# Minibinder variants against a TolC family protein

The target is a TolC family protein from Rubinisphaera.

Target sequence: MNAHFQIACLLFFGLAGTAVEAEEEASKRLRHLLVEKHETLQTISKQVIQAFQTGKASFEQVYRAKQAVLNSELALTEDMQARIEILEQHVALAKQFEENTARSFQLGETTQDAVLKARLDRLDAEISLVKAQHQLRD

Starting binder sequence: SKTVKEKLDELEEELEDAIEDFEKKGAPKASQRKLKQLQSKAKSARRAYDRLKQQHGDPEKSDDPEVEKQLQKVDAAAGYLKDRLDLLLEN

Predicted starting complex, target first:
């Protein structure tokens, strides 16, 4: 067995080991950032709800803040059944917002455009849920 | 399905209970004012309902398209106020 082959094998396996370690560090870094983002969005959501309670934020602003928390939770969740439960909350939230927007339109307080956009949000949430349920069965 | 009258009855009861609860626990004054604003709007929706009933009889059973349209506006107001009450009570 010649020395060039042994040296090349050691260098190759050493480089593969450092590539695996770099990938694991990048994955830990990504997860840490996603956790910090989720916690930040939870804080923002609490502040937006408090602003609504004092008349300084709109119903839509609360909806968007809650939606952002759910999106950040979904980004942290790998278990498919747990992901489906989060997506069910997305659908429930989007339905509530669509209903509220439709009622506001009936009262002359918003536009048909706002209702159609809220409907698209609800449809997008339902499509995501159906796709996830289909993946679980497969 | 709940009638519009039933929705108004429940909303008004929930608002009375929430106002009493917020006063007892010393909730922020801004939150108490917001609850009273919702109650005022609920009373206005109730007056609109009572006006329909006075003028046309039971609006829930009317075939008149204008009564149906006005009842739908009261229904929308009740739902609008209920959604806001629920959010105001959220911790």
């Amino acid at each position: 067995m010649n020395a060039h082959f042994q040296i090349a094998c050691l260098l190759f396996f050493g480089l593969a080991g450092t590539a695996v370690e770099a990938e694991e560090e990048a994955s830990k870094r990504l997860r840490h950032l996603l956790v910090e983002k989720h916690e930040t969005l939870q804080t923002i959501s609490k502040q937006v709800i408090q602003a609504f309670q004092t008349g300084k934020a709109s119903f839509e602003q609360v909806y968007r803040a809650k939606q952002a928390v759910l999106n950040s939770e979904l980004a942290l969740t790998e278990d498919m059944q747990a992901r489906i439960e989060i997506l069910e909350q997305h659908v429930a939230l989007a339905k509530q917002f669509e209903e509220n927007t439709a009622r506001s339109f009936q009262l002359g307080e918003t536009t048909q455009d706002a209702v159609l956009k809220a409907r698209l949000d609800r449809l997008d949430a339902e499509i995501s849920l159906v796709k996830a349920q289909h993946q679980l069965r497969d | 399905s709940k009638t519009v009258k039933e929705k108004l009855d429940e909303l008004e009861e929930e608002l009375e209970d929430a106002i009493e609860d917020f006063e007892k626990k010393g909730a922020p004054k801004a939150s108490q004012r917001k609850l009273k604003q919702l109650q005022s709007k609920a009373k206005s929706a109730r007056r609109a309902y009572d006006r329909l009933k006075q003028q046309h009889g039971d609006p829930e059973k009317s075939d008149d398209p204008e009564v149906e349209k006005q009842l739908q506006k009261v229904d929308a107001a009740a739902g609008y106020l209920k959604d806001r009450l629920d959010l105001l009570l959220e911790n």

Nothing here has been tested in an assay: every structure and every effect on binding is a computed prediction.

## The end of the binder's third helix and its tail

Q: Would Arg84Ser hurt the starting binder's grip on the target?

A: Yes, it is predicted to weaken binding. Binder Arg84, on helix 3, lies against the target's Phe52 and Phe59. Serine is probably too short to cover these rings, though the mutant cannot be placed reliably on the target. The starting binder remains the working design.

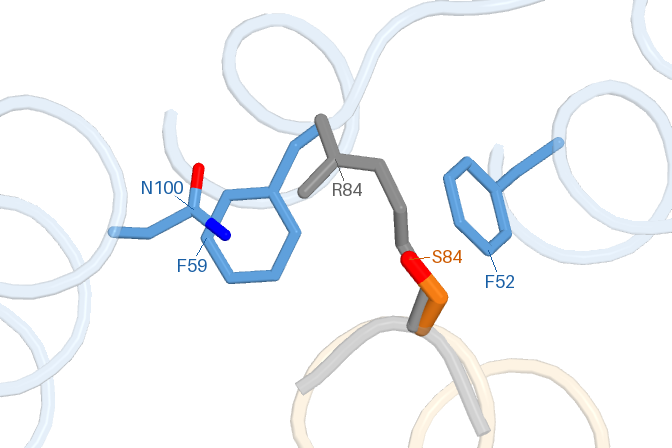
Arg84Ser, with the old side chain in gray, the new one in orange and target residues Phe52, Phe59 and Asn100 in blue. In every panel, a dashed line is a polar contact in that particular model; only those that persist from model to model count as bonds in the text.

Q: How does Leu87Lys fare against the working design?

A: It is predicted to fare worse. One helical turn further along, binder Leu87 nestles among the target's Phe52, Phe59 and Val62. No dependable binding arrangement emerges with lysine, plausibly because burying a charge in this hydrophobic patch is costly. Leucine stays.

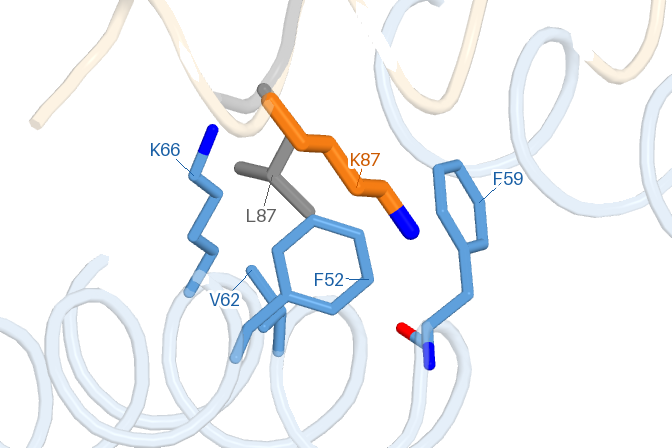
Leu87Lys laid onto the earlier design's pose, with target Phe52, Phe59, Val62 and Lys66.

Q: Does Glu90Gln do anything to binding at all?

A: Yes, it weakens predicted binding. Glu90, in the binder's tail, forms a salt bridge with target Lys66 and a backbone hydrogen bond with target Gln53. Glutamine is similar in size but uncharged, which suggests that the salt bridge matters, although the mutant's own contacts are uncertain. Glutamate is kept.

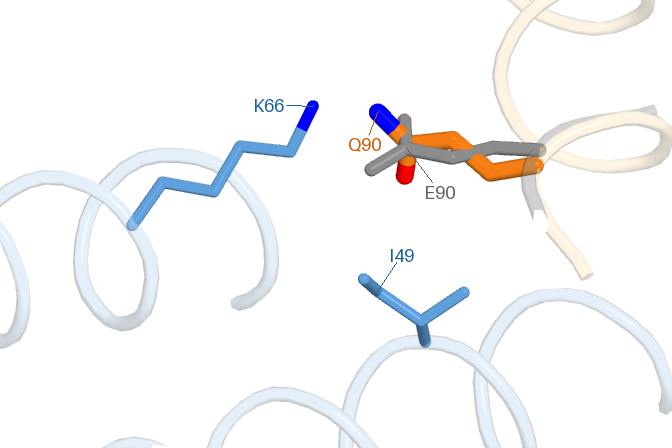
Glu90Gln beside target Ile49 and Lys66.

Q: Would Leu87Arg loosen the binder's hold?

A: Yes, binding is expected to weaken. Leucine's fit against target Phe52, Phe59 and Val62 gives way to a complex too uncertain to interpret. Like lysine, arginine brings a long, positive side chain to a nonpolar patch near target Lys66, probably a poor match in both size and charge. The edit is dropped.

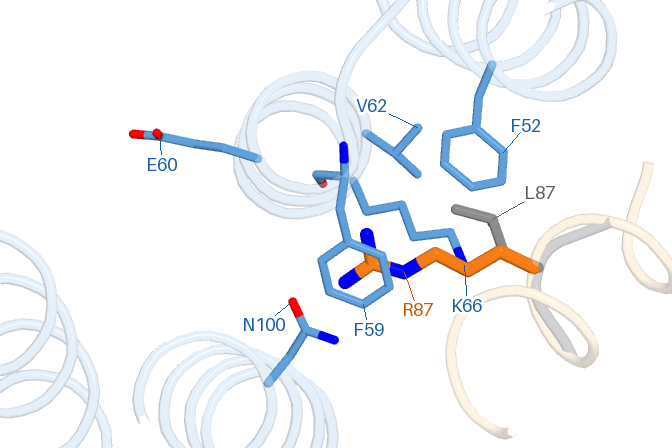
Leu87Arg overlaid on the earlier design's pose, among target residues including Phe52, Phe59, Val62 and Lys66.

Q: How does Leu88Pro compare with the working design?

A: Its predicted binding is worse. Binder Leu88, near the end of helix 3, rests against target Gln53 and makes a backbone hydrogen bond to it. Proline lacks an amide hydrogen and constrains the backbone, so it may distort this turn. The mutant has no convincing placement on the target and is set aside.

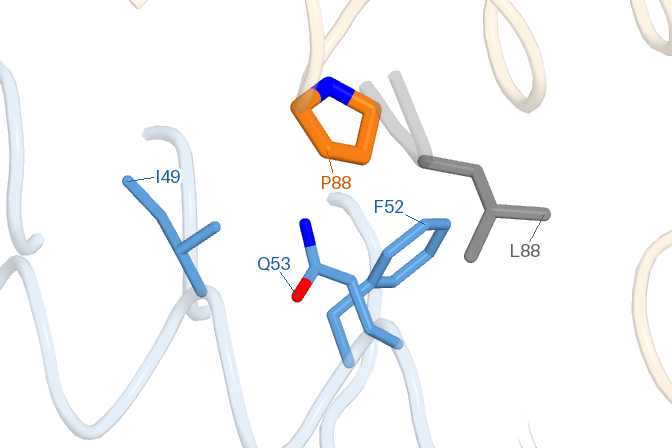
Leu88Pro superimposed on the earlier design's pose, with target Ile49, Phe52 and Gln53.

Q: Does Leu88Met make any difference to binding?

A: Yes, it is predicted to strengthen binding greatly. Methionine keeps leucine's packing and backbone hydrogen bond with target Gln53, and also reaches target Phe52. Its longer, flexible, sulfur-containing side chain likely suits that aromatic ring.

New packing appears elsewhere too: binder Lys34, Ala77 and Tyr80 meet target Phe52, Leu107 and Ser104, respectively, so the whole binder may sit more snugly. This mutant becomes the working design.

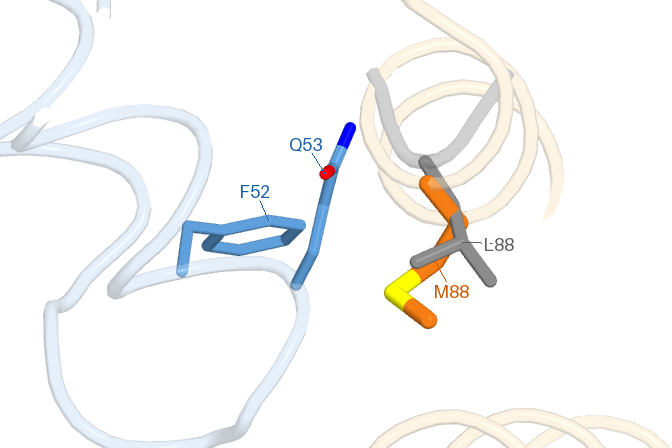
Leu88Met next to target Phe52 and Gln53.

Q: Would Leu87Phe harm the binder's grip?

A: Yes, computed binding is weaker. Phenylalanine retains leucine's contacts with target Phe52, Phe59 and Val62 and the backbone hydrogen bond to target Gln53, and also touches target Lys66. These contacts do not explain the loss, though the rigid ring may be too bulky for the site. Leucine remains.

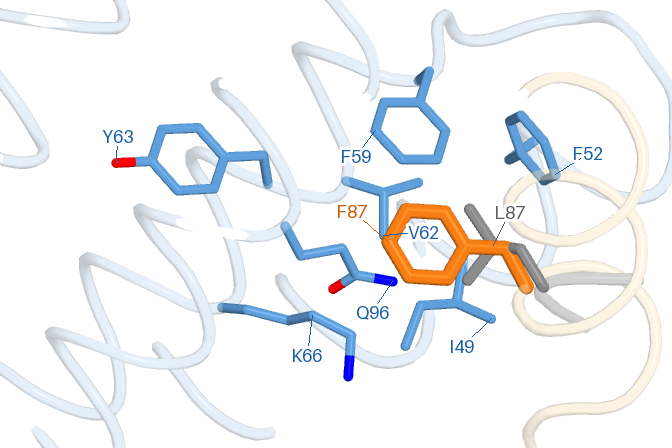
Leu87Phe among target residues including Phe52, Phe59, Val62 and Lys66.

## Along the face of the third helix

Q: How does the Tyr80Glu mutant fare against the target?

A: About as well as the working design, by prediction. Binder Tyr80 leans on target Ser104 and Leu107 and hydrogen bonds to target Glu109. Glutamate trades these contacts for a hydrogen bond to Ser104 and puts a like charge near Glu109, while binder Arg84 loses touch with target Phe59. The new bond may offset the losses, or the tyrosine may contribute little. The edit is not kept.

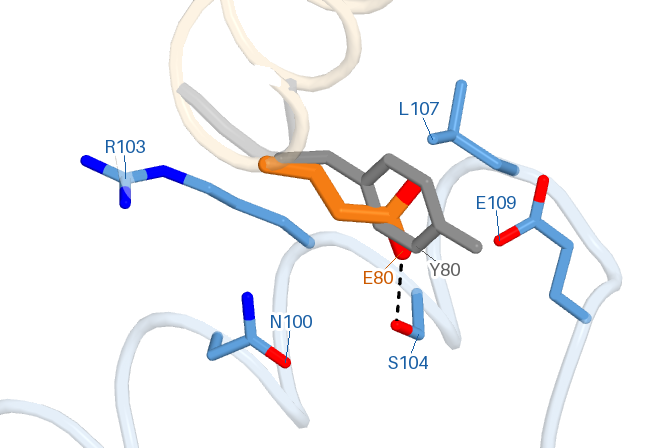
Tyr80Glu with target Asn100, Arg103, Ser104, Leu107 and Glu109.

Q: Do Tyr80Gln and Met88Leu together affect binding?

A: Yes, they are predicted to weaken it sharply. Binder Gln80 hydrogen bonds to target Ser104 and Glu109 but lacks tyrosine's packing. Binder Leu88 holds on to target Gln53 but no longer reaches target Phe52. On the binder's helix 2, Ser31 loses its hydrogen bond to the backbone of Gln53, and Lys34 loses both its hydrogen bond and its packing with Phe52.

The earlier comparison of leucine and methionine makes position 88 the likelier cause, but Tyr80Gln is not tested alone. Neither edit is carried forward.

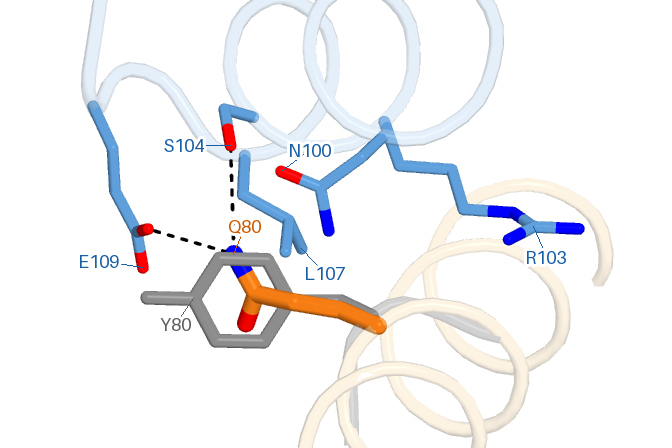
Tyr80Gln near target residues including Ser104, Leu107 and Glu109.

Q: Would pairing Tyr80Ile with Leu87Val hurt binding?

A: No, the pair is expected to improve it. Binder Ile80 sits against target Arg103 and Ser104, giving up tyrosine's contacts with target Leu107 and Glu109. The smaller Val87 preserves leucine's contacts with target Phe52, Gln53, Phe59 and Val62. Binder Lys73 replaces Ala77 against target Leu107, and binder Arg84 parts from target Phe59.

Compact hydrophobic side chains may let the helix settle more comfortably, but neither edit can be credited separately. Both enter the working design, alongside Met88.

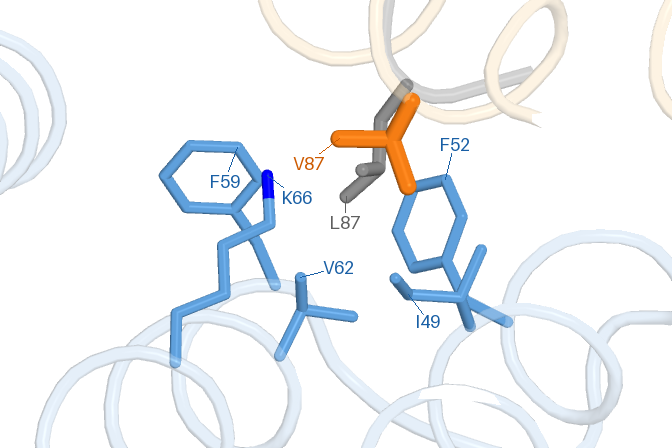
Leu87Val with target Ile49, Phe52, Phe59, Val62 and Lys66.

Q: Briefly, how does Arg84Lys compare with the working design?

A: The two are predicted to bind about equally. Binder Arg84 now rests only on target Phe52, and lysine does the same. Both offer a long hydrocarbon stem with a positive tip, which probably makes them interchangeable here. Arginine stays.

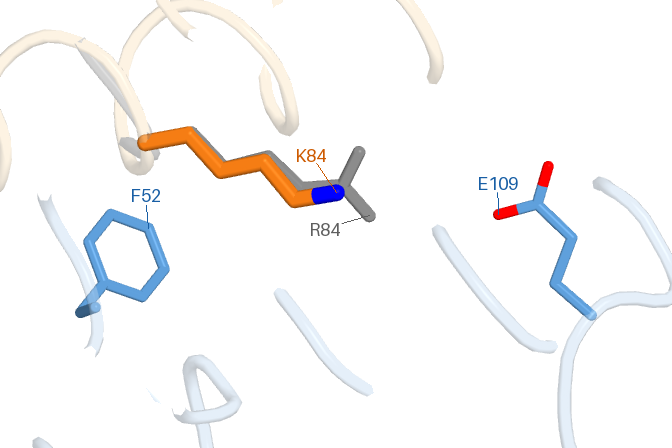
Arg84Lys with target Phe52 and Glu109.

Q: Does Arg84Phe do anything to binding?

A: Yes, it strengthens modelled binding. Where arginine touches only target Phe52, phenylalanine lies against both Phe52 and Phe59. Taken with the serine and lysine mutants, this suggests that position 84 benefits from nonpolar surface large enough to cover the target's rings, and needs no positive charge. Phe84 joins the working design.

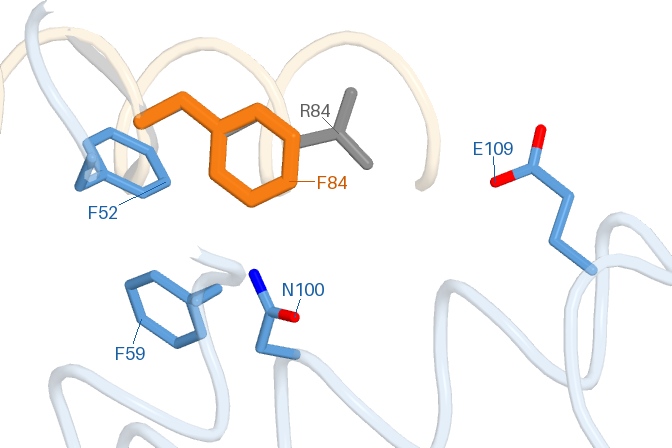
Arg84Phe with target Phe52, Phe59, Asn100 and Glu109.

## The second helix and the early turns of the third

Q: Would Gln72Lys weaken the binder's hold?

A: No, predicted binding holds steady. Binder Gln72, on helix 3, makes a backbone hydrogen bond with target Gln106, and lysine preserves it. A contact through the backbone plausibly depends little on which of these side chains is present. The working design is unchanged.

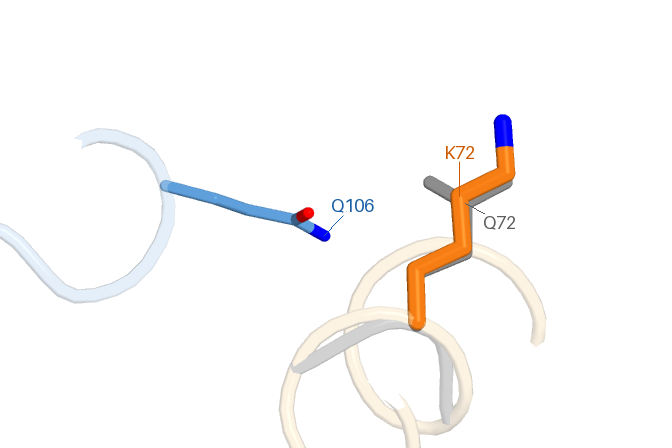
Gln72Lys beside target Gln106.

Q: How does a mutant carrying Ser31Ala and Glu68Lys fare?

A: It is computed to do about as well as the working design. Binder Ser31, on helix 2, hydrogen bonds to the backbone of target Gln53, whereas alanine has no hydroxyl and only grazes target Gln53 and Thr54. Binder position 68, on helix 3, makes no lasting contact with either charge. The serine's bond therefore seems dispensable, though the edits are not tested separately. Neither is kept.

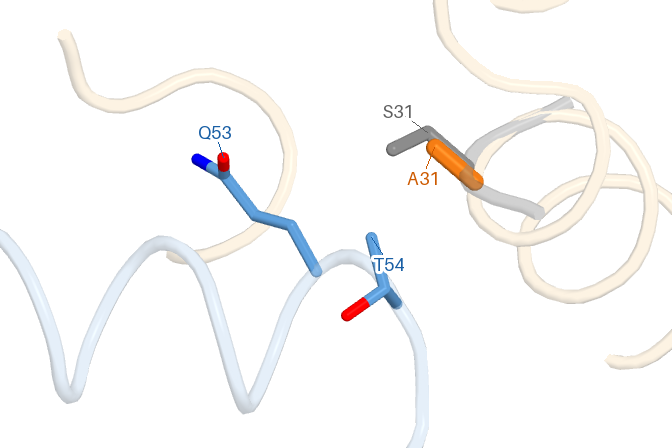
Ser31Ala next to target Gln53 and Thr54.

Q: Does Lys34Tyr change binding at all?

A: Not really, it is predicted to be neutral. Binder Lys34, on helix 2, lies along target Phe52 and hydrogen bonds to its backbone. Tyrosine loses that bond but touches both Phe52 and the target's loop residue Gly55, perhaps an even exchange. Lysine is retained.

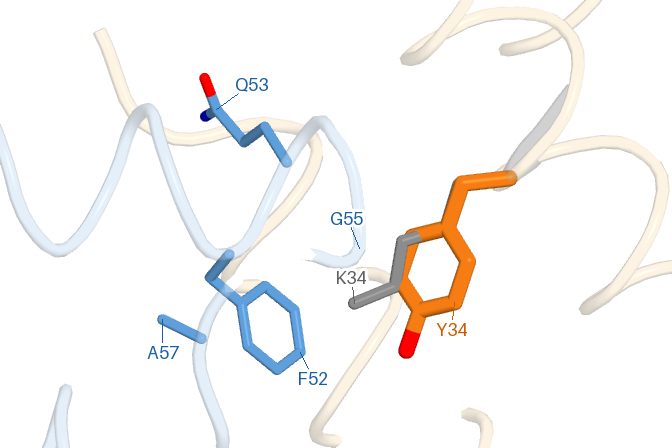
Lys34Tyr with target Phe52, Gln53, Gly55 and Ala57.

Q: Would Lys34Gln cost the binder any grip?

A: No, binding is expected to stay about level. Glutamine gives up lysine's packing and hydrogen bond and merely brushes target Phe52, Gln53 and Gly55. Since nothing evident replaces those contacts, the simpler reading of both mutants at position 34 is that this side chain adds little. The edit is left out.

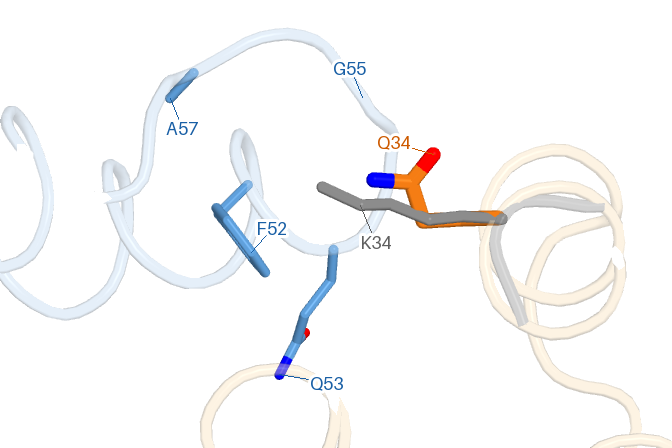
Lys34Gln with target Phe52, Gln53, Gly55 and Ala57.

## The acidic residues of the third helix and tail

Q: How do Asp83Tyr and Glu90Asp together fare against the working design?

A: They are predicted to fare far worse. Binder Asp83 touches target Phe59 and hydrogen bonds to target Asn100; the bulkier tyrosine presses against target Phe59, Gln96 and Asn100 without that bond. Binder Glu90 meets target Ile49, makes a backbone hydrogen bond to target Gln53 and pairs with target Lys66. The shorter aspartate loses the salt bridge and only skims Ile49 and Gln53.

Contacts shift elsewhere as well. Binder Ala76 and Ala77 gain packing against target Gln106 and Leu107, respectively, while binder Gln72 loses its bond to Gln106, Lys73 leaves Leu107, and Lys34 stops packing against target Phe52. The lost salt bridge echoes Glu90Gln, but the tyrosine may also displace the helix, so the blame cannot be assigned. Both edits are dropped.

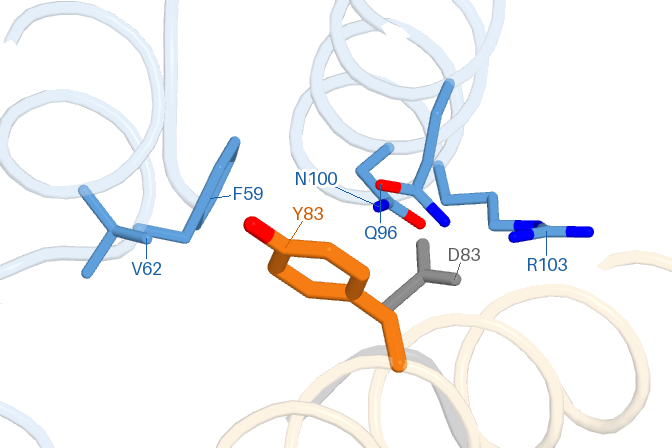
Asp83Tyr with target Phe59, Val62, Gln96, Asn100 and Arg103.

## The interface as a whole

The best design carries Tyr80Ile, Arg84Phe, Leu87Val and Leu88Met. It is predicted to bind far better than the starting binder, and its interface is modelled with confidence.

Final binder sequence: SKTVKEKLDELEEELEDAIEDFEKKGAPKASQRKLKQLQSKAKSARRAYDRLKQQHGDPEKSDDPEVEKQLQKVDAAAGILKDFLDVMLEN

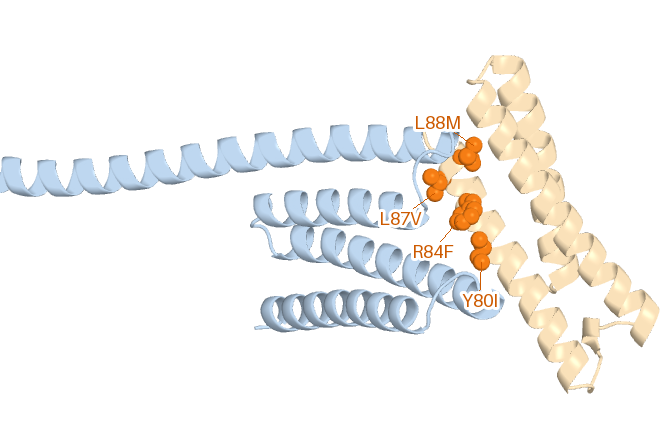
The whole final complex, with the target in pale blue, the binder in pale orange and the side chains that differ from the start as orange spheres.

The predictions favor a binder that covers the target's Phe52, Phe59 and Val62 with well-fitted hydrophobic side chains from the end of helix 3. Methionine at binder position 88 gives the largest predicted gain, reaching target Phe52 while keeping hold of Gln53. Position 84 does best with an aromatic ring spanning both target phenylalanines. Position 87 suits a modest aliphatic residue, either leucine or, together with isoleucine at 80, valine.

Around this core, the predictions favor glutamate at binder position 90, with the charge and reach to pair with target Lys66. Keeping binder Asp83 for its hydrogen bond to target Asn100 is prudent, though its separate contribution is unknown. Binder positions 31, 34, 68 and 72 tolerate the edits tried. The changes to avoid, by these predictions, are a positive charge or bulky ring at 87, a side chain as small as serine at 84, proline or a return to leucine at 88, and loss of the salt bridge at 90.